Researcher: The target is a type II toxin-antitoxin system HicA family toxin: MPKWKPCKRRVFIKKLVQLDFNVPEPGGRHFYMRHGTKVLTIPTNDEYSVPLLKMMIKELEKLIGRTITLEEWDKL

The starting antibody Fv, numbered sequentially along each chain, is: VH: EVQLVESGGALVQPGRSLRLSCAASGFTFSSRIMHWVRQAPGKGLEWVSGISSDGSKTGYADSVKGRFTISRDNAKNSLYLQVNSLRAEDTALYYCVKDLSKYRYSSNFPAYLEYWGQGTLVTVSS VL: DIVMTQFPLSLPVTPGEPASISCRSSQSLQDRNGNLFLDWYLQKPGQSPQLLIYLGSIRQSGVPDRFSGSGSGTDFTLKISRVEAEDVGVYYCMQNLQLSTFGQGTRLEIK

The predicted pose of the binder on its target:
């Protein structure tokens, strides 16, 4: 059975770009990534623990309006 | 499959003008930032200009500012570069390039140059 | 204006061995949030350039994991863990902090 795993920040950013988020731009006051008019705050941690990752996935799901399965997340 | 097909390059004398075109397919053109990048024969790459998805924001390299105008027609899936007052140093292969991002927020107009066309050659010679 | 300087300009390598290409910027490419506004491109012989790495270390989709980018401040490195024949071409770094500018290129060739 696949399980949620810790995720490097750079991998998380790449998966968001594959989900049609804008690549981060210079000049922001705090780190976030944009999807249309909505934003997701990206913690500066080099790696996200499983509990933190799951919390971030829940926020991502709210933002895009659908669930993301572990299988989908792994394929990204 | 993303395809970008440039046209309009020619051999011209200094001081003349050209209009470069790029026909885009395989993606939602109206939702993507686009760029022109050029490469002089045997030389490196130079970013020339960029345009936001709705055309409201543009950026230009200092070397072309005031002479070149980027534009787009989202109904025709086409990108354009009007190149005026051409100089010998404008001789280059001009690439149409698709950005990774949908929106451009920074005034410095960063470029994430995801997909490149094959280029159209502009030669400026007397 | 941010000047990008690459080293070396020419890099002959033996297939299967590692390669390392350096890029230096005239000012820091790291923002307050720790993002590195430095990209890497490869132009293979007779082809258009292709994006390899953005934000200093993120591999574009379809780029083999033998390519890696790292760096901080003004000093950046592209590494190829084991060079293959298909990796020949010219590698460019590009800064994305301020009106994007490219380095002069590093030609990687098989010796």
């Amino acid at each position: 059975m696949p399980k949620w795993k810790p995720c490097k920040r750079r991998v998380f950013i790449k998966k968001l770009v594959q989900l049609d988020f804008n690549v981060p731009e210079p000049g922001g006051r705090h780190f976030y990534m944009r999807h249309g008019t909505k934003v997701l705050t990206i913690p500066t941690n080099d790696e996200y623990s499983v509990p933190l990752l799951k919390m971030m996935i829940k926020e991502l799901e709210k933002l895009i309006g659908r669930t993301i399965t572990l299988e989908e997340w792994d394929k990204l | 499959e993303v395809q970008l097909v440039e046209s309009g390059g020619a051999l011209v004398q200094p001081g003349r003008s050209l209009r470069l075109s790029c026909a885009a397919s395989g993606f939602t053109f109206s939702s993507r930032i686009m760029h022109w990048v050029r490469q002089a024969p045997g030389k490196g790459l130079e970013w020339v200009s960029g345009i936001s998805s709705d055309g409201s924001k543009t950026g230009y390299a200092d070397s072309v500012k005031g002479r070149f105008t980027i534009s787009r027609d989202n109904a025709k899936n086409s990108l354009y570069l009007q190149v005026n007052s051409l100089r010998a140093e404008d001789t280059a292969l001009y690439y149409c390039v698709k950005d990774l991002s949908k929106y451009r927020y920074s005034s410095n107009f960063p470029a994430y140059l995801e997909y490149w066309g094959q280029g159209t050659l502009v030669t400026v010679s007397s | 204006d941010i000047v990008m300087t690459q080293f070396p300009l020419s890099l002959p390598v033996t297939p299967g061995e590692p390669a390392s290409i350096s890029c230096r910027s005239s000012q820091s490419l790291q923002d307050r949030n720790g993002n590195l506004f430095l990209d890497w491109y490869l132009q293979k012989p007779g082809q258009s350039p292709q994006l390899l790495i953005y934000l200093g270390s993120i591999r574009q989709s379809g780029v083999p994991d033998r390519f890696s980018g790292s760096g901080s401040g003004t000093d950046f490195t592209l590494k190829i863990s084991r060079v293959e024949a298909e990796d020949v071409g010219v590698y460019y770094c590009m800064q994305n902090l301020q009106l994007s500018t490219f380095g002069q290129g590093t030609r990687l060739e098989i010796k």

Modeller: Every structure and outcome here is computed, and none is measured.

Researcher: Say what VH Arg104 to Gln, Ser106 to Gly and Pro110 to Leu, all in CDR-H3, do to the interaction.

Modeller: They are predicted to loosen it. Gln104 gives up arginine's salt bridge to target Glu25, and Gly106 only grazes that residue, losing a backbone hydrogen bond. Leu110 packs against Glu25 and Pro26 as proline does. Which substitution matters is unresolved.

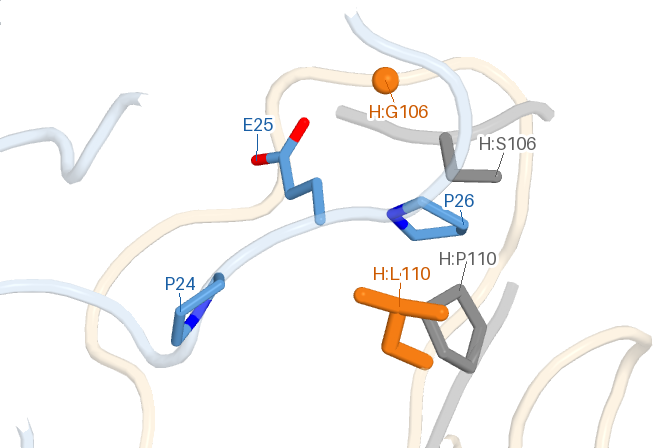
VH Pro110 to Leu and Ser106 to Gly beside target Glu25 and Pro26, with old side chains gray, new ones orange and target residues blue. Each close-up shows one of several predicted models, with close polar atoms joined by dashes; the text counts only contacts that most of the models share.

Researcher: After VH Tyr103 to Lys and Tyr105 to Trp, with VL Asn96 to Ser, does binding go down?

Modeller: Yes, predicted binding falls. Lys103 loses the ring's packing against target Asn22 and Gly36. Trp105 still lies against Glu25 and Arg34 but lacks tyrosine's hydrogen bond to the Gly36 backbone, plausibly part of the cost. VL position 96 stays peripheral.

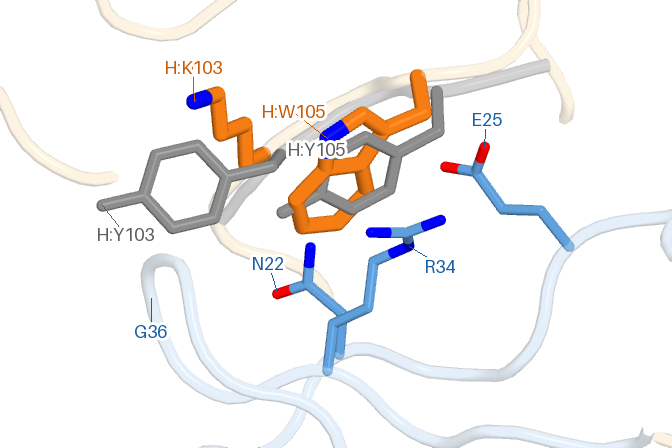
VH Tyr105 to Trp and Tyr103 to Lys near target Asn22, Glu25, Arg34 and Gly36.

Researcher: Is VH Lys102 to Pro, Ser107 to Pro and Asn108 to Gly an improvement on the starting design?

Modeller: No, it is a predicted step backward. Proline, with neither charge nor backbone NH, loses the salt bridge to target Asp20 and the hydrogen bond to Asn22. Positions 107 and 108 make no lasting contact, but VH Tyr105 loses both its hydrogen bonds, perhaps through loop reshaping.

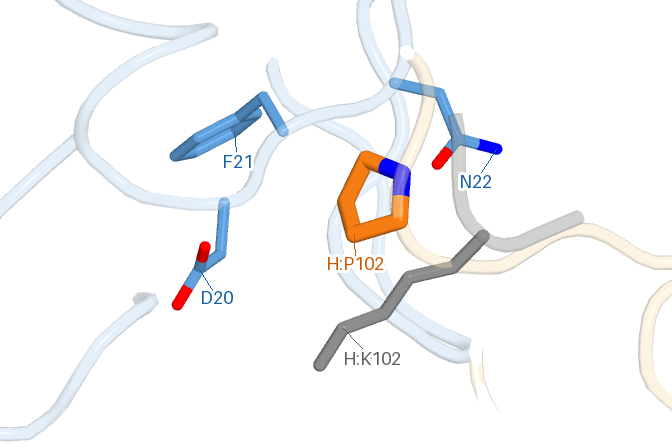
VH Lys102 to Pro beside target Asp20 and Asn22.

Researcher: What do VH Tyr112 to Ala and VL Phe37 to Tyr do?

Modeller: The modelled interaction holds about level, so the lead is unchanged. Ala112 gives up packing on target Val23 and a hydrogen bond to the Pro24 backbone. In CDR-L1, Tyr37 keeps the ring against Glu25 and Pro26 and adds a hydrogen bond to the Glu25 backbone. Loss and gain may cancel.

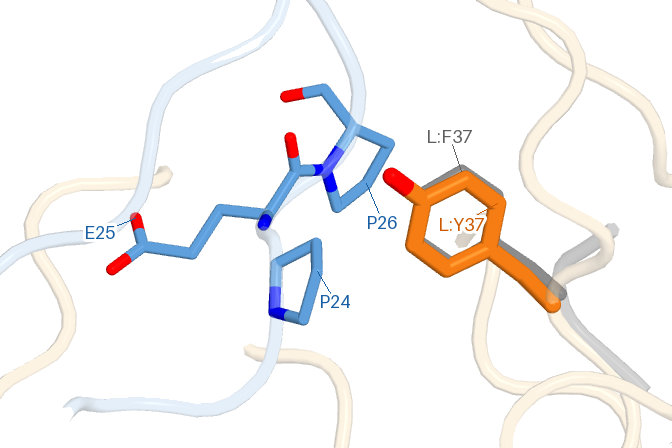
VL Phe37 to Tyr beside target Pro24, Glu25 and Pro26.

Researcher: Does binding drop after VH Ser101 to Met, Tyr105 to Met and Pro110 to His?

Modeller: Yes, it is expected to drop. Met101 packs against target Asn22 and Val23 but loses serine's hydrogen bond to the Val23 backbone. Met105 loses tyrosine's contacts with Arg34 and Gly36, and His110 packs only on Pro26. Methionine seems a poor replacement where a hydroxyl meets exposed backbone.

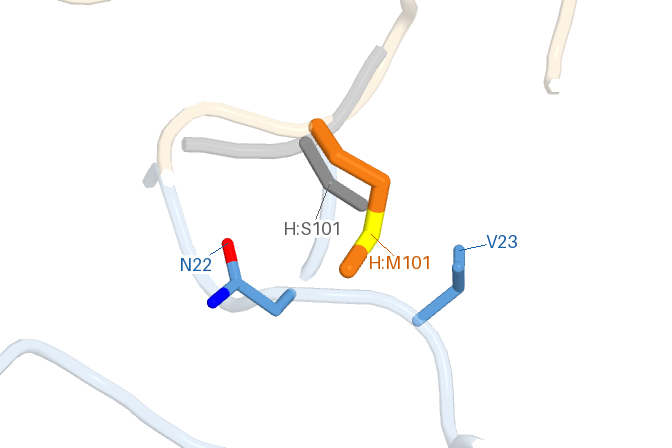
VH Ser101 to Met beside target Asn22 and Val23.

Researcher: Does VH Lys102 to Asn, with VL Asp31 to Tyr and Asn96 to Gly, improve on the current lead?

Modeller: No, predicted binding is far weaker. Asn102 trades the salt bridge and packing at target Asp20 for hydrogen bonds, Tyr31 gains packing on Pro26 and Gly27, and Gly96 stays marginal. VH Tyr103 and Tyr105 lose their Gly36 contacts, though the contacts hardly explain so large a fall.

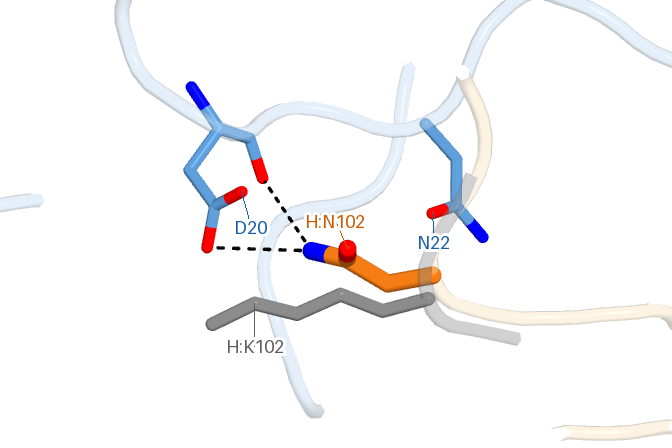
VH Lys102 to Asn beside target Asp20 and Asn22.

Researcher: Say what VH Tyr112 to Asn and VL Phe37 to Tyr do.

Modeller: They tighten the predicted interaction, and this becomes the current lead. Tyr37 again bonds to the target's Glu25 backbone. Asn112 loses the Pro24 hydrogen bond but, unlike alanine, still packs on Val23. Only position 112 separates this from the alanine design, suggesting that reaching Val23 matters.

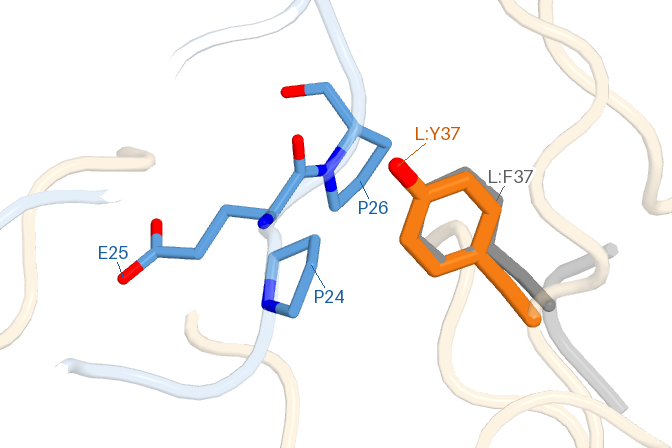
VL Phe37 to Tyr near target Pro24, Glu25 and Pro26.

Researcher: After VH Arg32 to Lys and Tyr103 to Arg, with VL Tyr54 to Phe, is binding lower?

Modeller: Yes, far lower in the prediction. In CDR-H1, Lys32 keeps the salt bridge to target Asp20, while framework Phe54 keeps Val23 and adds Val17. Arg103 merely brushes Asn22 and Gly36, losing tyrosine's packing and backbone hydrogen bond, which makes it the likeliest cause.

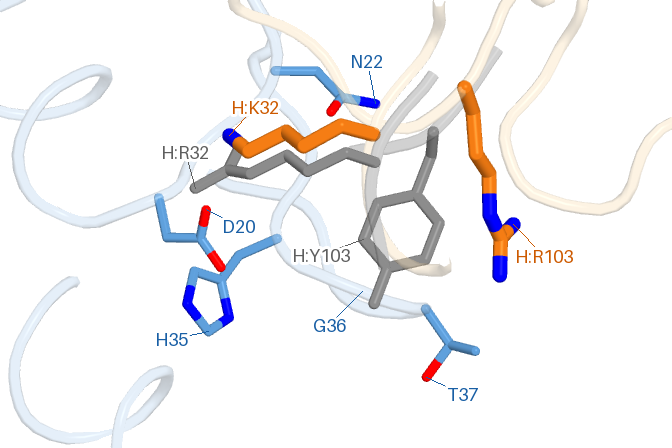
VH Tyr103 to Arg and Arg32 to Lys near target Asp20, Asn22 and Gly36.

Researcher: Is VH Lys102 to Pro with Tyr105 to Met an improvement?

Modeller: No, it is computed to be a step back. Pro102 again loses the backbone hydrogen bond to target Asn22. Met105 still reaches Arg34 but loses packing on Asn22 and Glu25 and the bond to Gly36. Either substitution could be responsible.

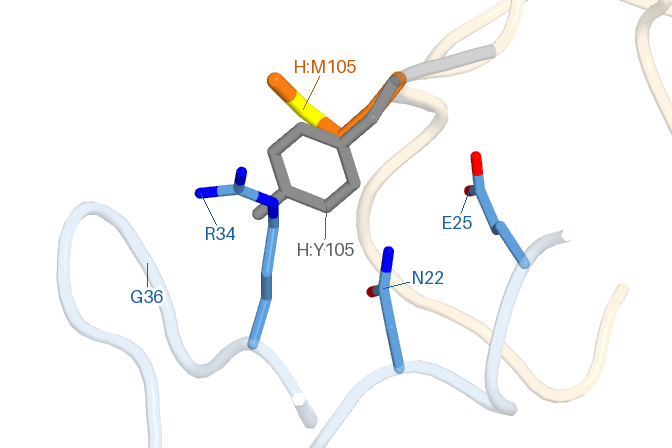
VH Tyr105 to Met near target Asn22, Glu25, Arg34 and Gly36.

Researcher: What do VL Asn35 to Trp and Ile58 to Leu do?

Modeller: They loosen the modelled interaction. Trp35 exchanges a hydrogen bond to target Arg9 and packing on Phe31 for packing on Ile13 and Pro24. In CDR-L2, Ile58 rests on helical Arg10, Ile13 and Lys14, whereas leucine keeps only Arg10, so branching position may matter.

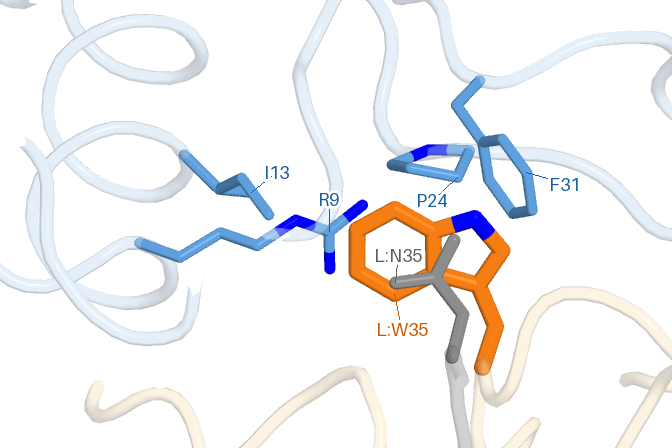
VL Asn35 to Trp among target Arg9, Ile13, Pro24 and Phe31.

Researcher: Does binding go down after VH Lys102 to Phe and Asn112 to Tyr, with VL Asn33 to Thr?

Modeller: No, predicted binding rises, and all three carry forward. Phe102 keeps the packing on target Asp20 and the backbone bond to Asn22. Tyr112 restores the hydrogen bond to Pro24. Thr33 loses a bond to Gly28 but retains Arg9, His30 and Phe31. The restored bond may help, though no substitution is isolated.

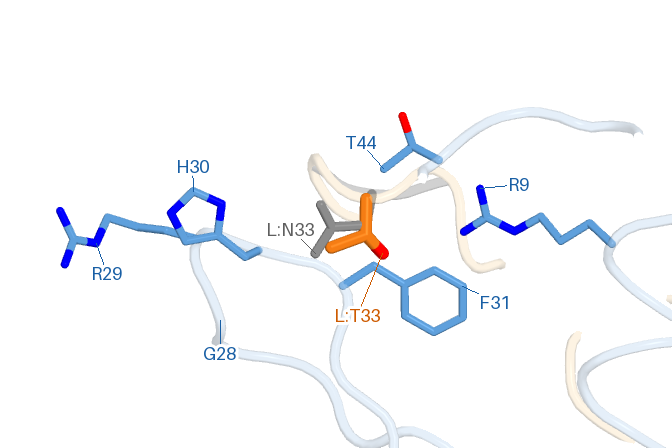
VL Asn33 to Thr near target Arg9, Gly28, His30 and Phe31.

Researcher: Does VH Pro110 to Glu and Tyr112 to Gln, with VL Tyr37 to Phe, improve on the current lead?

Modeller: No, it is predicted to be far worse, and its placement is too uncertain to assign contacts. The substitutions remove the two hydroxyls that bond to the target's Pro24 and Glu25 backbone. They also put an acid where proline packs against Glu25, inviting repulsion.

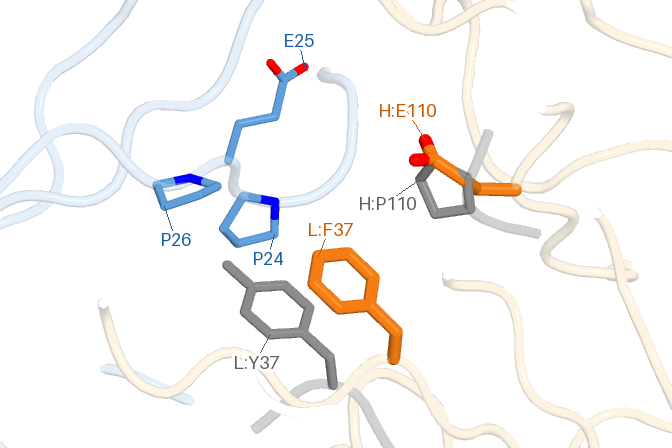
VL Tyr37 to Phe and VH Pro110 to Glu near target Pro24, Glu25 and Pro26.

Researcher: Say what VH Phe102 to Leu, Arg104 to Gln and Pro110 to Leu do.

Modeller: They loosen the predicted interaction greatly. Leu102 keeps phenylalanine's contacts and Leu110 adds target Pro26, but Gln104 drops the Glu25 salt bridge. VH Tyr105 and Ser106 also lose backbone bonds to Glu25. The loop may sit differently, though the cause is uncertain.

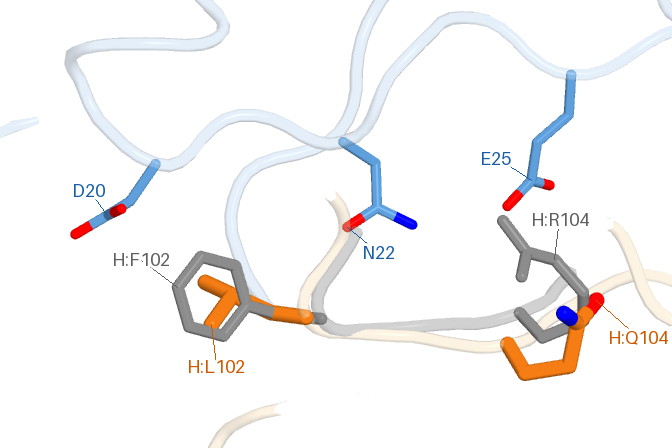
VH Phe102 to Leu and Arg104 to Gln near target Asp20, Asn22 and Glu25.

Researcher: After VH Ser101 to Asp, with VL Thr33 to Ile and Gly34 to Glu, does binding fall?

Modeller: Yes, predicted binding falls sharply, and no reliable binding position emerges. Asp101 would ordinarily be unable to donate serine's hydrogen bond to the target's Val23 backbone. Ile33 and Glu34 add bulk near Arg9, His30 and Phe31. Both explanations are conjecture.

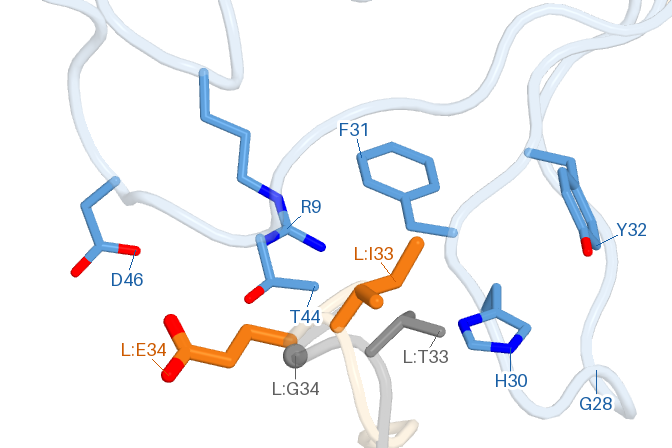
VL Thr33 to Ile and Gly34 to Glu, overlaid on the earlier design's pose, near target Arg9, His30 and Phe31.

Researcher: Is VH Ser101 to Asn, Arg104 to Gly and Pro110 to Thr an improvement?

Modeller: Yes, a predicted improvement, and it takes the lead. Asn101 keeps the hydrogen bond to the target's Val23 backbone and adds packing there. Thr110 packs on Pro26 instead of Glu25. Gly104 loses the Glu25 salt bridge, and VH Tyr103 and Tyr105 each lose a backbone bond. That salt bridge therefore looks dispensable, and the contacts do not fully explain the gain.

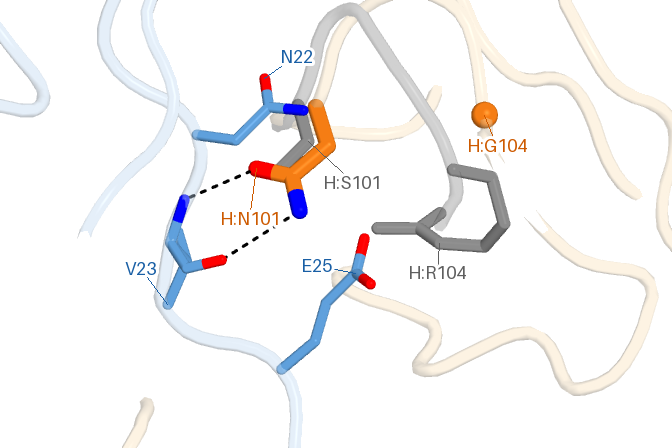
VH Ser101 to Asn and Arg104 to Gly near target Asn22, Val23 and Glu25.

Researcher: Which design is best overall?

Modeller: That last one, predicted to bind far better than the start, with a confidently modelled interface. It carries VH Asn101, Phe102, Gly104 and Thr110, and VL Thr33 and Tyr37: VH: EVQLVESGGALVQPGRSLRLSCAASGFTFSSRIMHWVRQAPGKGLEWVSGISSDGSKTGYADSVKGRFTISRDNAKNSLYLQVNSLRAEDTALYYCVKDLNFYGYSSNFTAYLEYWGQGTLVTVSS VL: DIVMTQFPLSLPVTPGEPASISCRSSQSLQDRTGNLYLDWYLQKPGQSPQLLIYLGSIRQSGVPDRFSGSGSGTDFTLKISRVEAEDVGVYYCMQNLQLSTFGQGTRLEIK

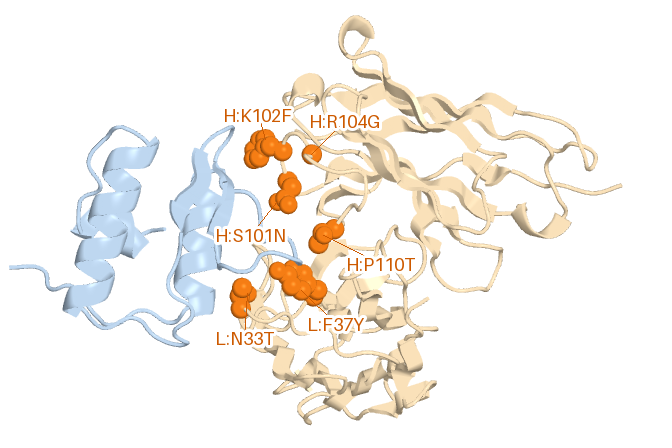
The final complex, with the target pale blue, the binder pale orange and side chains differing from the start as orange spheres.

Researcher: What does this target want from a binder?

Modeller: The predictions favor packing and backbone hydrogen bonds along the target's Asp20 to Pro26 stretch, while salt bridges to Asp20 and Glu25 appear optional. They favor a neutral donor at VH 101, phenylalanine at VH 102, and tyrosines at VH 112 and VL 37. VH Tyr103 and Tyr105 hold target Gly36, VL Asn35 bonds to Arg9, and VL Ile58 fits the helix.

Designs fare worse with proline at VH 102, basic residues at VH 103, replacements for VH Tyr105, acids at VH 101 or 110, or extra bulk at VL 34 or 35. All these substitutions come in combinations, so their individual effects remain inferred.